# Mutating a minibinder against a Pantoea response regulator receiver protein

The target was a response regulator receiver protein from Pantoea.

Target sequence: MSAKIWLVDDDTPLRESIAFLLKTLGYEVVDFAELGGFEACTPEPEAEPFSGCLLLDVPLADFNGPGWLEENKQRHPLLPVIIMDDHDIPEAYRQDAFAAFTKPLDVEQLLESIKQAMAESARRVEGWRSG

Starting binder: MTEEEKEEIIKELKEILKQALSILKRYKEENKNDPEGRKKAKEKRKELYKEFKEAKEIIEKLQ

Here is the predicted structure of the unmutated complex.
């Protein structure tokens, strides 16, 4: 499976808008209304791990604690995570995220961070294939 | 449509999205003590998504 932006956002009009902008910019996007939808996805046993970027725009309460990000890193080692939230994001969450944004945010800064996350994922894919 | 025109519509989509993201924060803050502010924020957000959809349709017709 090729690199994708994996978007989780519980605000449907916003999710559709973000997804459309990213697709228009040339990214492949898969979106979910809730974290559980993403969590239900697993790579096929013989397939390459998920790669690209995981973009999370859900309340921090949905994570059941910052350990979720550490567990997700183990489950999806090729998939850097960007977090967005309306509130200040505690350091415990930031430590395991590739980037974290408190809204209101600068869309250009978000897009640059996505570009950097995709490039980081590509480097991880190269390492995984070589290893 | 020229590449320049497409880039201008993309710039419009980014600006609309920036405003929509900003209003989500205000909406939550106003909900605490201000039902009228909540209603206003909701309506402004709806207008922004309508504008986004119109710009989206222009791009889709040209593909």
């Amino acid at each position: 499976m090729s690199a994708k932006i994996w978007l989780v956002d519980d605000d449907t009009p916003l999710r559709e808008s973000i997804a459309f902008l990213l697709k228009t910019l040339g990214y492949e996007v898969v979106d979910f209304a809730e974290l559980g939808g993403f969590e239900a996805c697993t790579p096929e046993p013989e397939a390459e791990p998920f790669s690209g970027c995981l973009l999370l725009d859900v309340p921090l309460a949905d994570f059941n604690g910052p350990g979720w990000l550490e567990e997700n890193k183990q489950r999806h080692p090729l998939l850097p995570v960007i977090i967005m939230d309306d509130h200040d994001i505690p350091e415990a969450y930031r430590q395991d995220a590739f980037a974290a944004f408190t809204k209101p945010l600068d869309v250009e800064q978000l897009l640059e961070s996505i570009k950097q996350a995709m490039a980081e994922s590509a480097r991880r894919v190269e390492g995984w294939r070589s290893g | 449509m020229t590449e320049e025109e497409k880039e201008e519509i993309i710039k419009e989509l980014k600006e609309i999205l920036k405003q929509a993201l900003s209003i989500l924060k205000r909406y939550k803050e106003e909900n605490k003590n201000d039902p009228e502010g909540r209603k206003k924020a909701k309506e402004k957000r709806k207008e922004l998504y309508k504008e986004f959809k119109e710009a989206k349709e222009i791009i889709e017709k040209l593909q």

All structures and binding effects described here were inferred by computation, and none was observed experimentally.

## Step 1: p.Leu17His

With p.Leu17His, the binder scored far below the starting design, which remained the incumbent. Binder Leu17, on helix 1, had rested against target Ile18, whereas the variant could not be placed reliably. A polar ring was probably a poor partner for that hydrophobic surface.

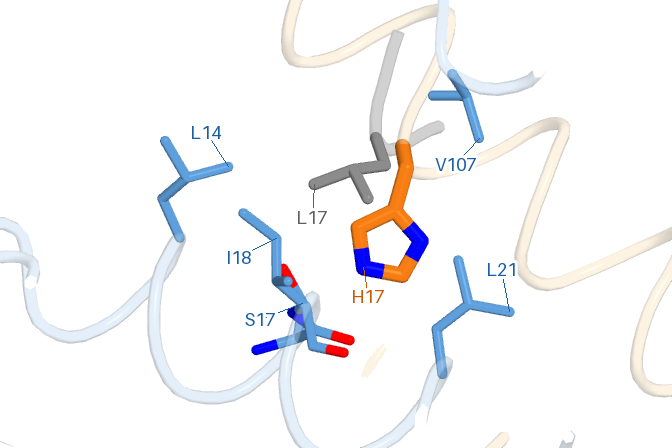
Binder p.Leu17His near target Ile18 and Val107, with the old side chain gray, the new one orange and target residues blue. In every panel, a dashed line is a polar contact in that particular model; the text goes by what most predictions agree on, which may be fewer bonds.

## Step 2: p.Leu17Glu/p.Leu21Ile

The pair p.Leu17Glu/p.Leu21Ile had a strongly negative predicted effect and was dropped. Binder Leu17 had contacted target Ile18, and binder Leu21, a turn along, target Leu14 and Leu105. No dependable binding geometry remained. Burying a carboxylate seemed likelier to be costly than exchanging two aliphatic residues, although the mutations were not separated.

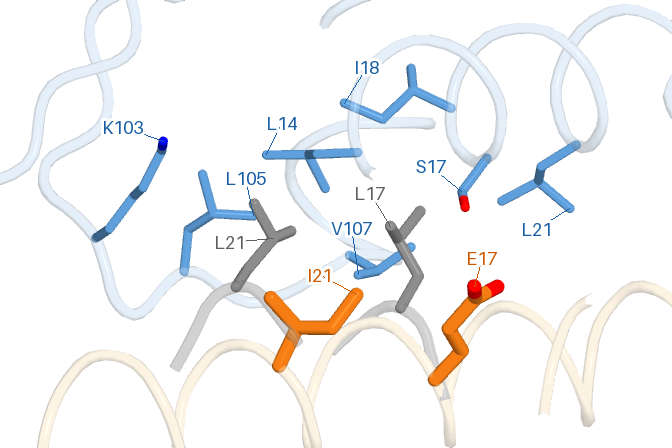
Binder p.Leu17Glu/p.Leu21Ile laid onto the earlier pose, with target Leu14, Ile18 and Leu105.

## Step 3: p.Tyr49Phe

After p.Tyr49Phe, predicted affinity rose, and the variant became the incumbent. Both rings at this helix 2 position lay against target Pro13 and Leu14, so the contacts did not explain the gain. Removing the hydroxyl may have lowered the cost of shedding water beside these nonpolar residues.

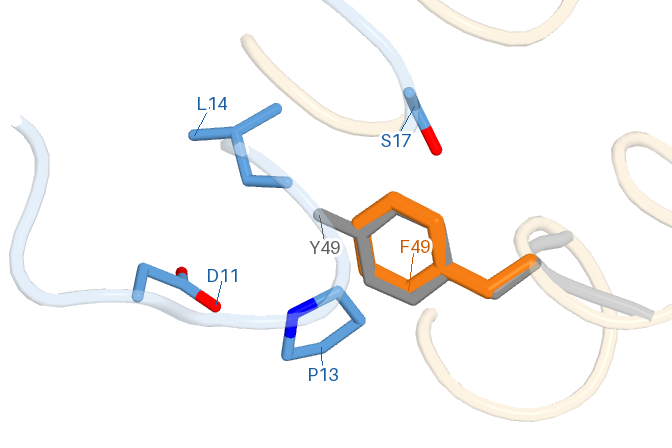
Binder p.Tyr49Phe beside target Pro13 and Leu14.

## Step 4: p.Lys6Ser/p.Lys14Leu/p.Leu17Tyr

The p.Lys6Ser/p.Lys14Leu/p.Leu17Tyr variant scored far below the incumbent and was discarded. Its placement was uncertain. Binder Lys6 had only grazed target Thr24, but binder Lys14 had lain across target Leu21, Val107 and Leu111 and formed a salt bridge with Glu108. Leucine could not supply that charge, and tyrosine at binder position 17 may have crowded target Ile18.

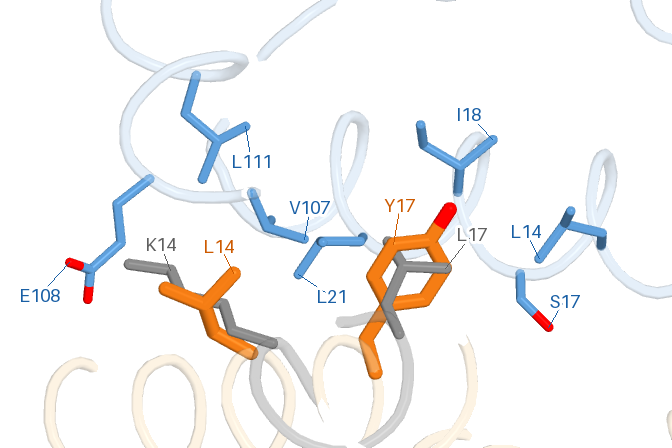
Binder p.Lys14Leu/p.Leu17Tyr with target Ile18, Leu21 and Glu108.

## Step 5: p.Lys6Arg/p.Ile59Tyr

The predicted effect of p.Lys6Arg/p.Ile59Tyr was positive, and both mutations were kept. Binder Arg6 hydrogen-bonded to the backbone of target Thr24, which lysine had hardly reached. On helix 2, Tyr59 retained isoleucine's contact with target Phe20 and extended to Thr24. Either longer side chain could have helped secure this end of the interface.

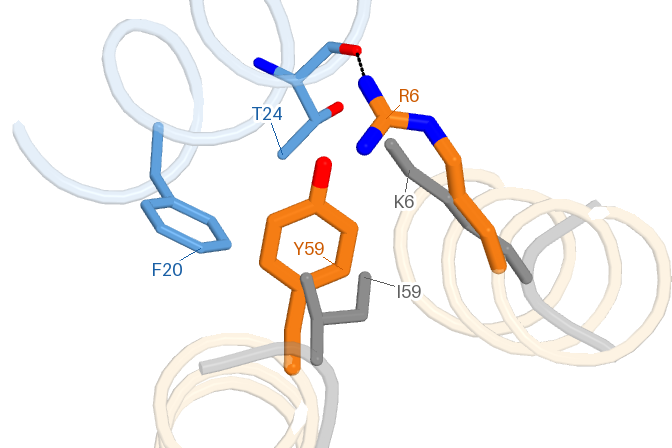
Binder p.Lys6Arg/p.Ile59Tyr around target Phe20 and Thr24.

## Step 6: p.Ser22Asp/p.Lys56His/p.Glu60Asp

With p.Ser22Asp/p.Lys56His/p.Glu60Asp, predicted affinity fell sharply, and the incumbent stood. Binder position 22 remained marginal to target Pro104, and His56 still met target Phe20. The shorter Asp60 gave up most of glutamate's contact with that ring, while binder Phe49 gained target Ser17. Thinner coverage of Phe20 may have contributed, but hardly explained so large a fall.

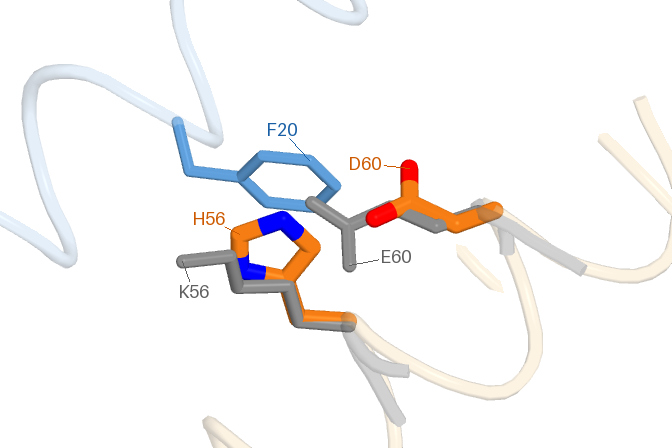
Binder p.Lys56His/p.Glu60Asp next to target Phe20.

## Step 7: p.Arg6Leu/p.Glu29Ile/p.Glu60Pro

The combination p.Arg6Leu/p.Glu29Ile/p.Glu60Pro scored far below the incumbent and was set aside. Binder Leu6 lost the hydrogen bond to target Thr24, Ile29 a faint touch on target His87, and Pro60 the contact with target Phe20. Binder Tyr59 also left Phe20 and Thr24, perhaps because proline disturbed the helix. New salt bridges from binder Lys25 to target Asp9 and Asp10 did not compensate.

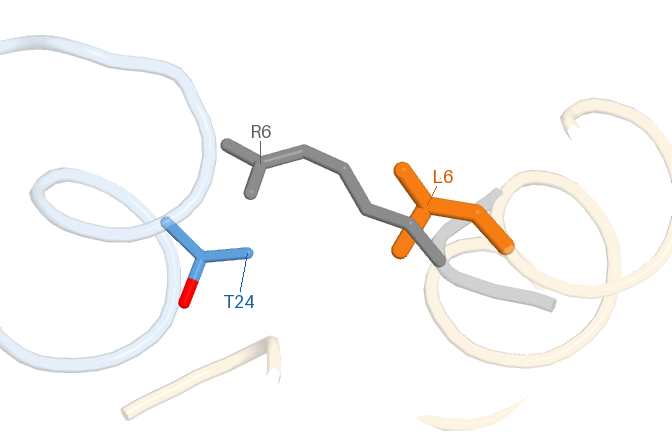
Binder p.Arg6Leu beside target Thr24.

## Step 8: p.Leu21Pro

Alone, p.Leu21Pro had a large negative predicted effect and was not retained. The binder residue kept target Leu105 but exchanged Leu14 for Lys103. Proline lacks a backbone amide hydrogen, so it probably strained helix 1 as well as giving up hydrophobic contact.

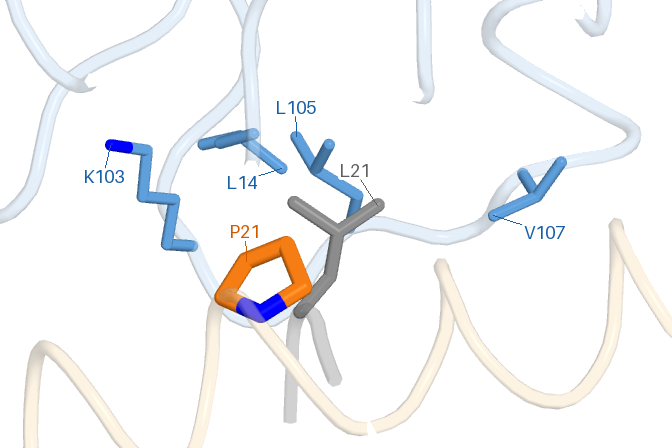
Binder p.Leu21Pro among target Leu14, Lys103 and Leu105.

## Step 9: p.Lys18Arg/p.Phe52Leu/p.Glu60Asp

For p.Lys18Arg/p.Phe52Leu/p.Glu60Asp, predicted affinity fell, leaving the incumbent in place. Binder position 18 still only brushed target Val107. Leu52 kept target Ser17 and Phe20 and added Glu16, which also paired with binder Lys56. However, binder Asp60, Lys14 and Phe49 lost target Phe20, Leu111 and Leu14, respectively. That hydrophobic packing may have been worth more than the gains.

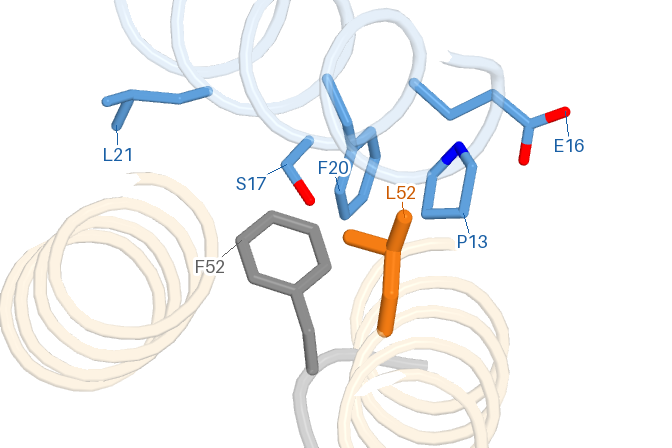
Binder p.Phe52Leu with target Glu16, Ser17 and Phe20.

## Step 10: p.Leu13Phe/p.Arg26Gln/p.Lys56Tyr

The p.Leu13Phe/p.Arg26Gln/p.Lys56Tyr design scored far below the incumbent and went no further. Binder Leu13 and Lys56 had met target Phe20 from different helices, while binder Arg26 had no lasting partner. Two extra rings may have overfilled the space around Phe20, but the modelled complex was too uncertain to tell.

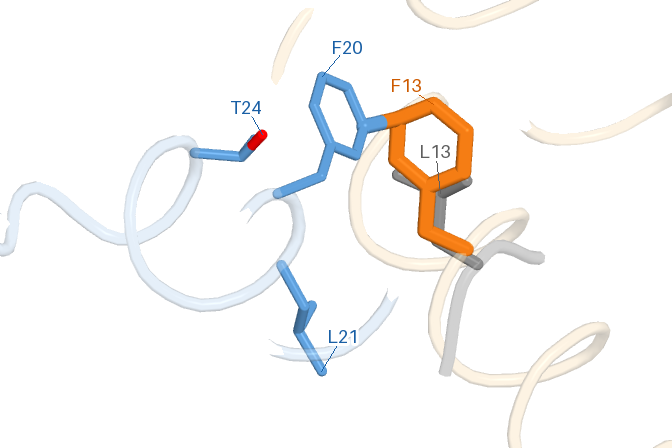
Binder p.Leu13Phe near target Phe20, Leu21 and Thr24.

## Step 11: p.Ile10Met/p.Leu24Phe/p.Glu29Arg

Together, p.Ile10Met/p.Leu24Phe/p.Glu29Arg had a negative predicted effect and were dropped. Binder Met10 added target Leu21 to Thr24 and Leu25. Binder position 24 moved from target Leu14 to Asp86 and Lys103, and Arg29 formed a salt bridge with target Asp10. Meanwhile, binder Leu13 and Tyr59 both lost target Phe20, suggesting again that new charge pairs did not replace packing on that ring.

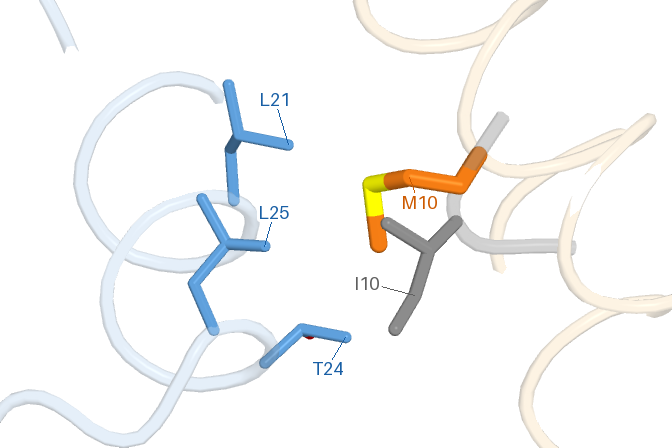
Binder p.Ile10Met with target Leu21, Thr24 and Leu25.

## Step 12: p.Lys14Tyr/p.Leu17Met/p.Leu24Trp

After p.Lys14Tyr/p.Leu17Met/p.Leu24Trp, predicted affinity fell steeply, and the incumbent was retained. No trustworthy pose emerged. Binder Lys14 had paired with target Glu108, while Leu17 and Leu24 had covered target Ile18 and Leu14. Losing the charge and adding bulk along one helical face were both plausible causes.

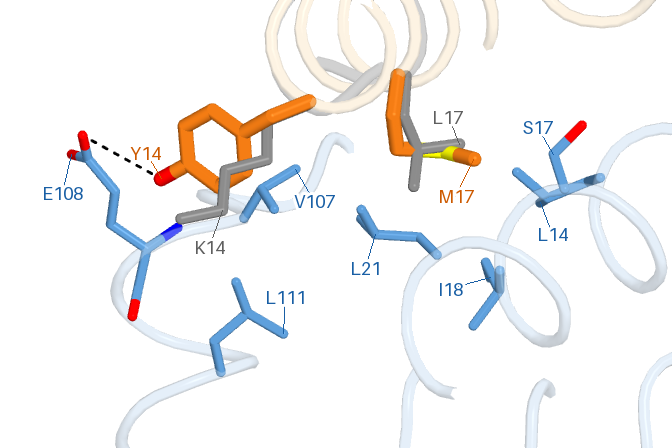
Binder p.Lys14Tyr/p.Leu17Met near target Ile18, Glu108 and Leu111.

## Step 13: p.Ala20Gln/p.Arg45Tyr/p.Lys56Gln

The p.Ala20Gln/p.Arg45Tyr/p.Lys56Gln variant scored above the incumbent and replaced it. Binder Gln20 hydrogen-bonded to target Ser17, where alanine had made no stable contact. On helix 2, Tyr45 traded arginine's salt bridge with target Asp11 for a hydrogen bond, lay against Asp11 and Pro13, and bonded to the target Leu14 backbone. Binder Gln56 stayed on target Phe20, and Phe49 exchanged target Leu14 for Glu16. The new hydrogen bonds and ring packing probably helped, though no mutation was isolated.

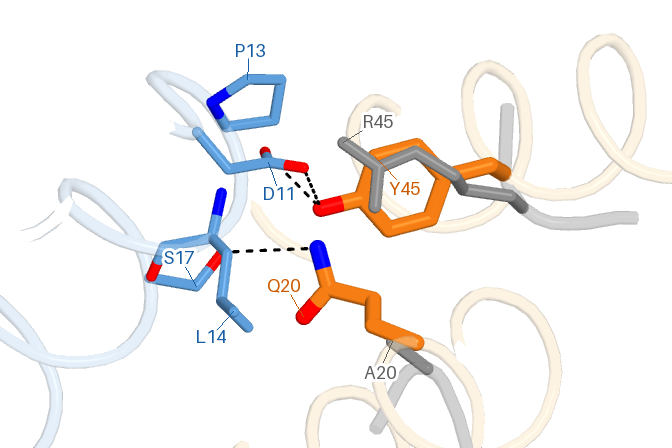
Binder p.Ala20Gln/p.Arg45Tyr with target Asp11, Pro13, Leu14 and Ser17.

## Step 14: p.Glu60Met

With p.Glu60Met, predicted affinity was essentially unchanged, so Glu60 stayed. Methionine leaned on target Phe20 as glutamate had, and a close approach of like charges, binder Lys28 and target Lys103, disappeared. Alongside the aspartate variants, this suggested that reach mattered more than charge at position 60.

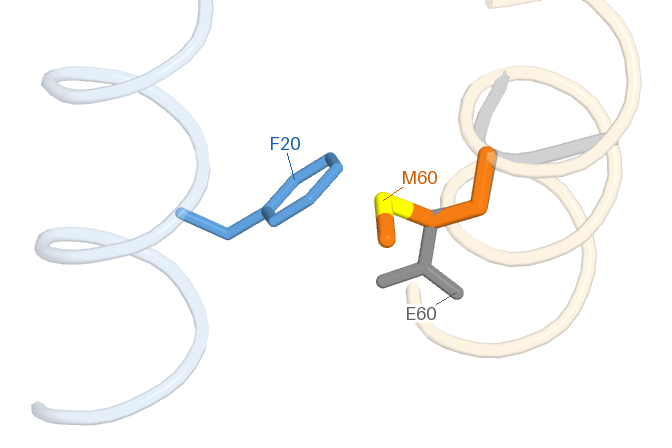
Binder p.Glu60Met beside target Phe20.

## Step 15: p.Lys25Trp/p.Phe49Ile/p.Phe52Ser

The predicted effect of p.Lys25Trp/p.Phe49Ile/p.Phe52Ser was strongly negative, and none was kept. Binder Lys25 had rested on target Pro104, whereas Trp25, in a shifted pose, sat among target Ile18, Met84, Leu105, Val107 and Leu110. Binder Ile49 lost target Glu16, and Ser52 lost target Phe20 and scarcely reached Ser17. Binder Arg6 and Ile10 also left the target Thr24 region. Tryptophan's new contacts apparently could not offset these losses.

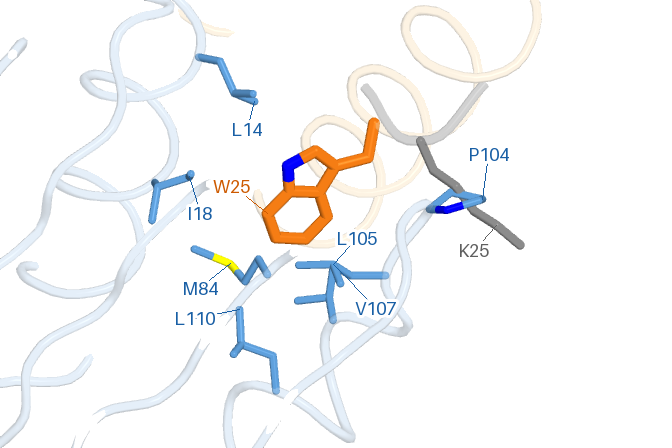
Binder p.Lys25Trp with target Ile18, Met84 and Leu105, the old binder laid onto the new pose.

## Step 16: p.Lys25Leu/p.Asn33Ala

The p.Lys25Leu/p.Asn33Ala pair scored far below the incumbent and was discarded. Binder position 25 left target Pro104 for Leu14 and Leu105, and the pose moved again, detaching binder Arg6 and Ile10 from target Thr24. A hydrophobic residue here may have favored a competing arrangement. Binder loop position 33 had no persistent target contact in either form, but an indirect effect remained possible.

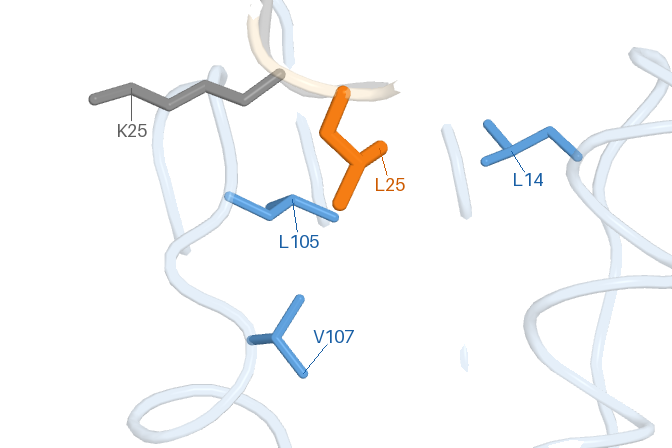
Binder p.Lys25Leu with target Leu14 and Leu105, the old binder superimposed on the new pose.

## Step 17: p.Leu21Ile/p.Tyr27Ile/p.Glu30Thr

With p.Leu21Ile/p.Tyr27Ile/p.Glu30Thr, predicted affinity rose, and all three were carried forward. Binder Ile21 kept target Leu14 and Leu105 and added Lys103, while binder Leu24 settled against Leu14. Binder positions 27 and 30 engaged the target neither before nor after, though they could have acted through the fold. Isoleucine's acceptance here pointed to Glu17 as the likelier problem in step 2.

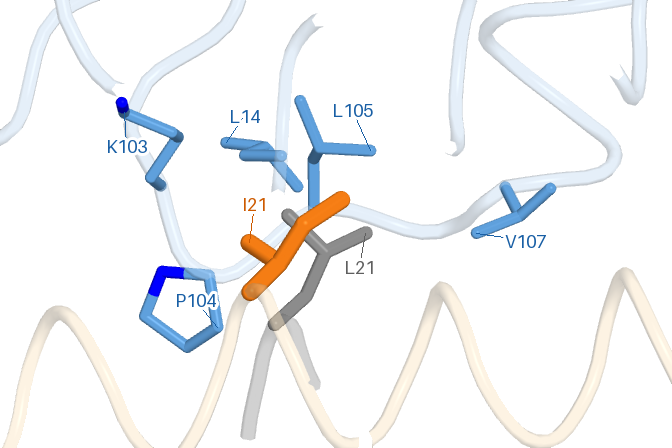
Binder p.Leu21Ile among target Leu14, Lys103 and Leu105.

## Step 18: p.Lys18Gln/p.Ser22Ile/p.Lys25Leu

The p.Lys18Gln/p.Ser22Ile/p.Lys25Leu variant scored about level with the incumbent and was not adopted. Where lysine had skimmed target Val107, binder Gln18 hydrogen-bonded to the target backbone at Leu105 and Val107. Binder position 22 stayed peripheral. Binder Leu25 packed against target Asp86, Lys103 and Pro104 but lost lysine's hydrogen bonds to the backbone of the first two. Gains and losses may have cancelled, and the contrast with step 16 suggested that leucine's effect depended on its neighbors.

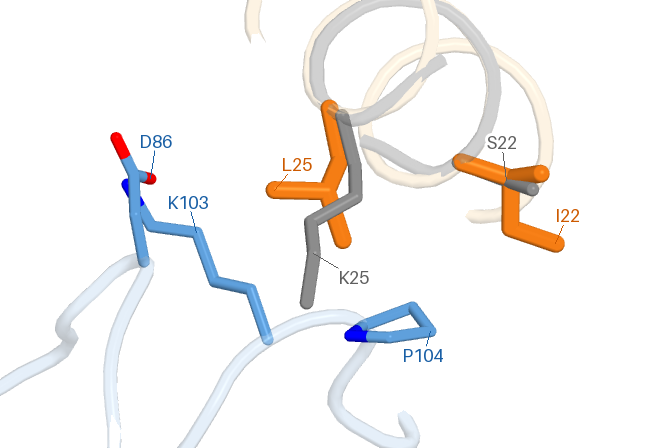
Binder p.Ser22Ile/p.Lys25Leu near target Asp86, Lys103 and Pro104.

## Step 19: p.Phe49Tyr/p.Gln56Asn/p.Glu60Asp

For p.Phe49Tyr/p.Gln56Asn/p.Glu60Asp, the predicted effect was strongly negative, and the incumbent held. Binder Tyr49 kept target Pro13 and hydrogen-bonded to Glu16. Binder Asn56 still met target Phe20, but Asp60 no longer did. Reversing step 3 and shortening two side chains beside Phe20 could each have contributed.

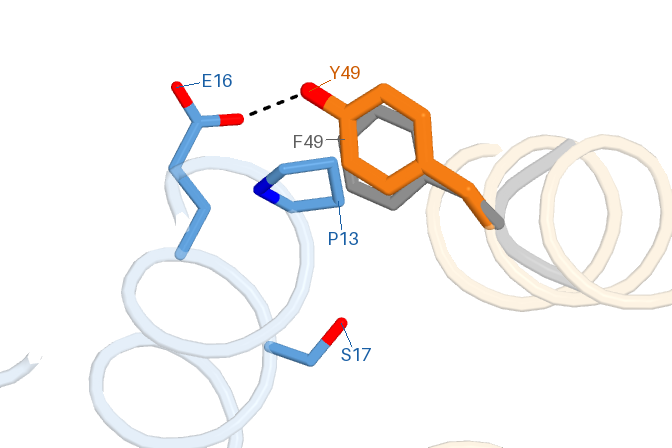
Binder p.Phe49Tyr with target Pro13, Glu16 and Ser17.

## The final design

The step 17 design was the best overall and scored far above the start, with a confidently predicted interface. It carried p.Lys6Arg/p.Ala20Gln/p.Leu21Ile/p.Tyr27Ile/p.Glu30Thr/p.Arg45Tyr/p.Tyr49Phe/p.Lys56Gln/p.Ile59Tyr.

Final binder: MTEEEREEIIKELKEILKQQISILKRIKETNKNDPEGRKKAKEKYKELFKEFKEAQEIYEKLQ

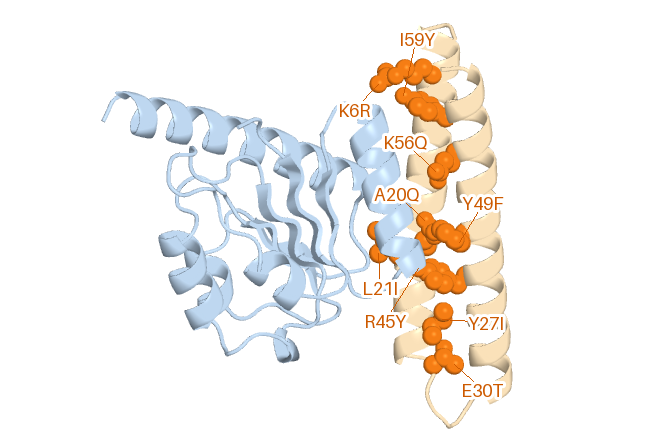
The final complex, with the target pale blue, the binder pale orange and side chains that differ from the start as orange spheres.

## What the predictions favored

On helix 1, the predictions favored aliphatic residues, Ile10, Leu17, Ile21 and Leu24, against the target's hydrophobic Leu25, Ile18, Val107, Leu105 and Leu14. Long polar side chains bordered them: binder Lys14 paired with target Glu108, Gln20 bonded to target Ser17, and Arg6 and Lys25 reached the target backbone.

On helix 2, they favored Tyr45, with a hydrogen bond to target Asp11, and phenylalanine over tyrosine at position 49, beside target Pro13. Target Phe20 was best surrounded by binder Leu13, aromatic Phe52 and Tyr59, and long, flexible residues at 56 and 60. Most of these preferences came from combined mutations and were therefore tentative.

The clearest things to avoid were histidine at binder position 17 and proline at 21, each tested alone. The predictions also argued, less directly, against replacing Lys14, adding aromatic bulk at 13, 17 or 24, and shortening residue 60. Hydrophobic residues at 25 risked moving the pose, and designs that uncovered target Phe20 scored below the incumbent even when they gained salt bridges elsewhere.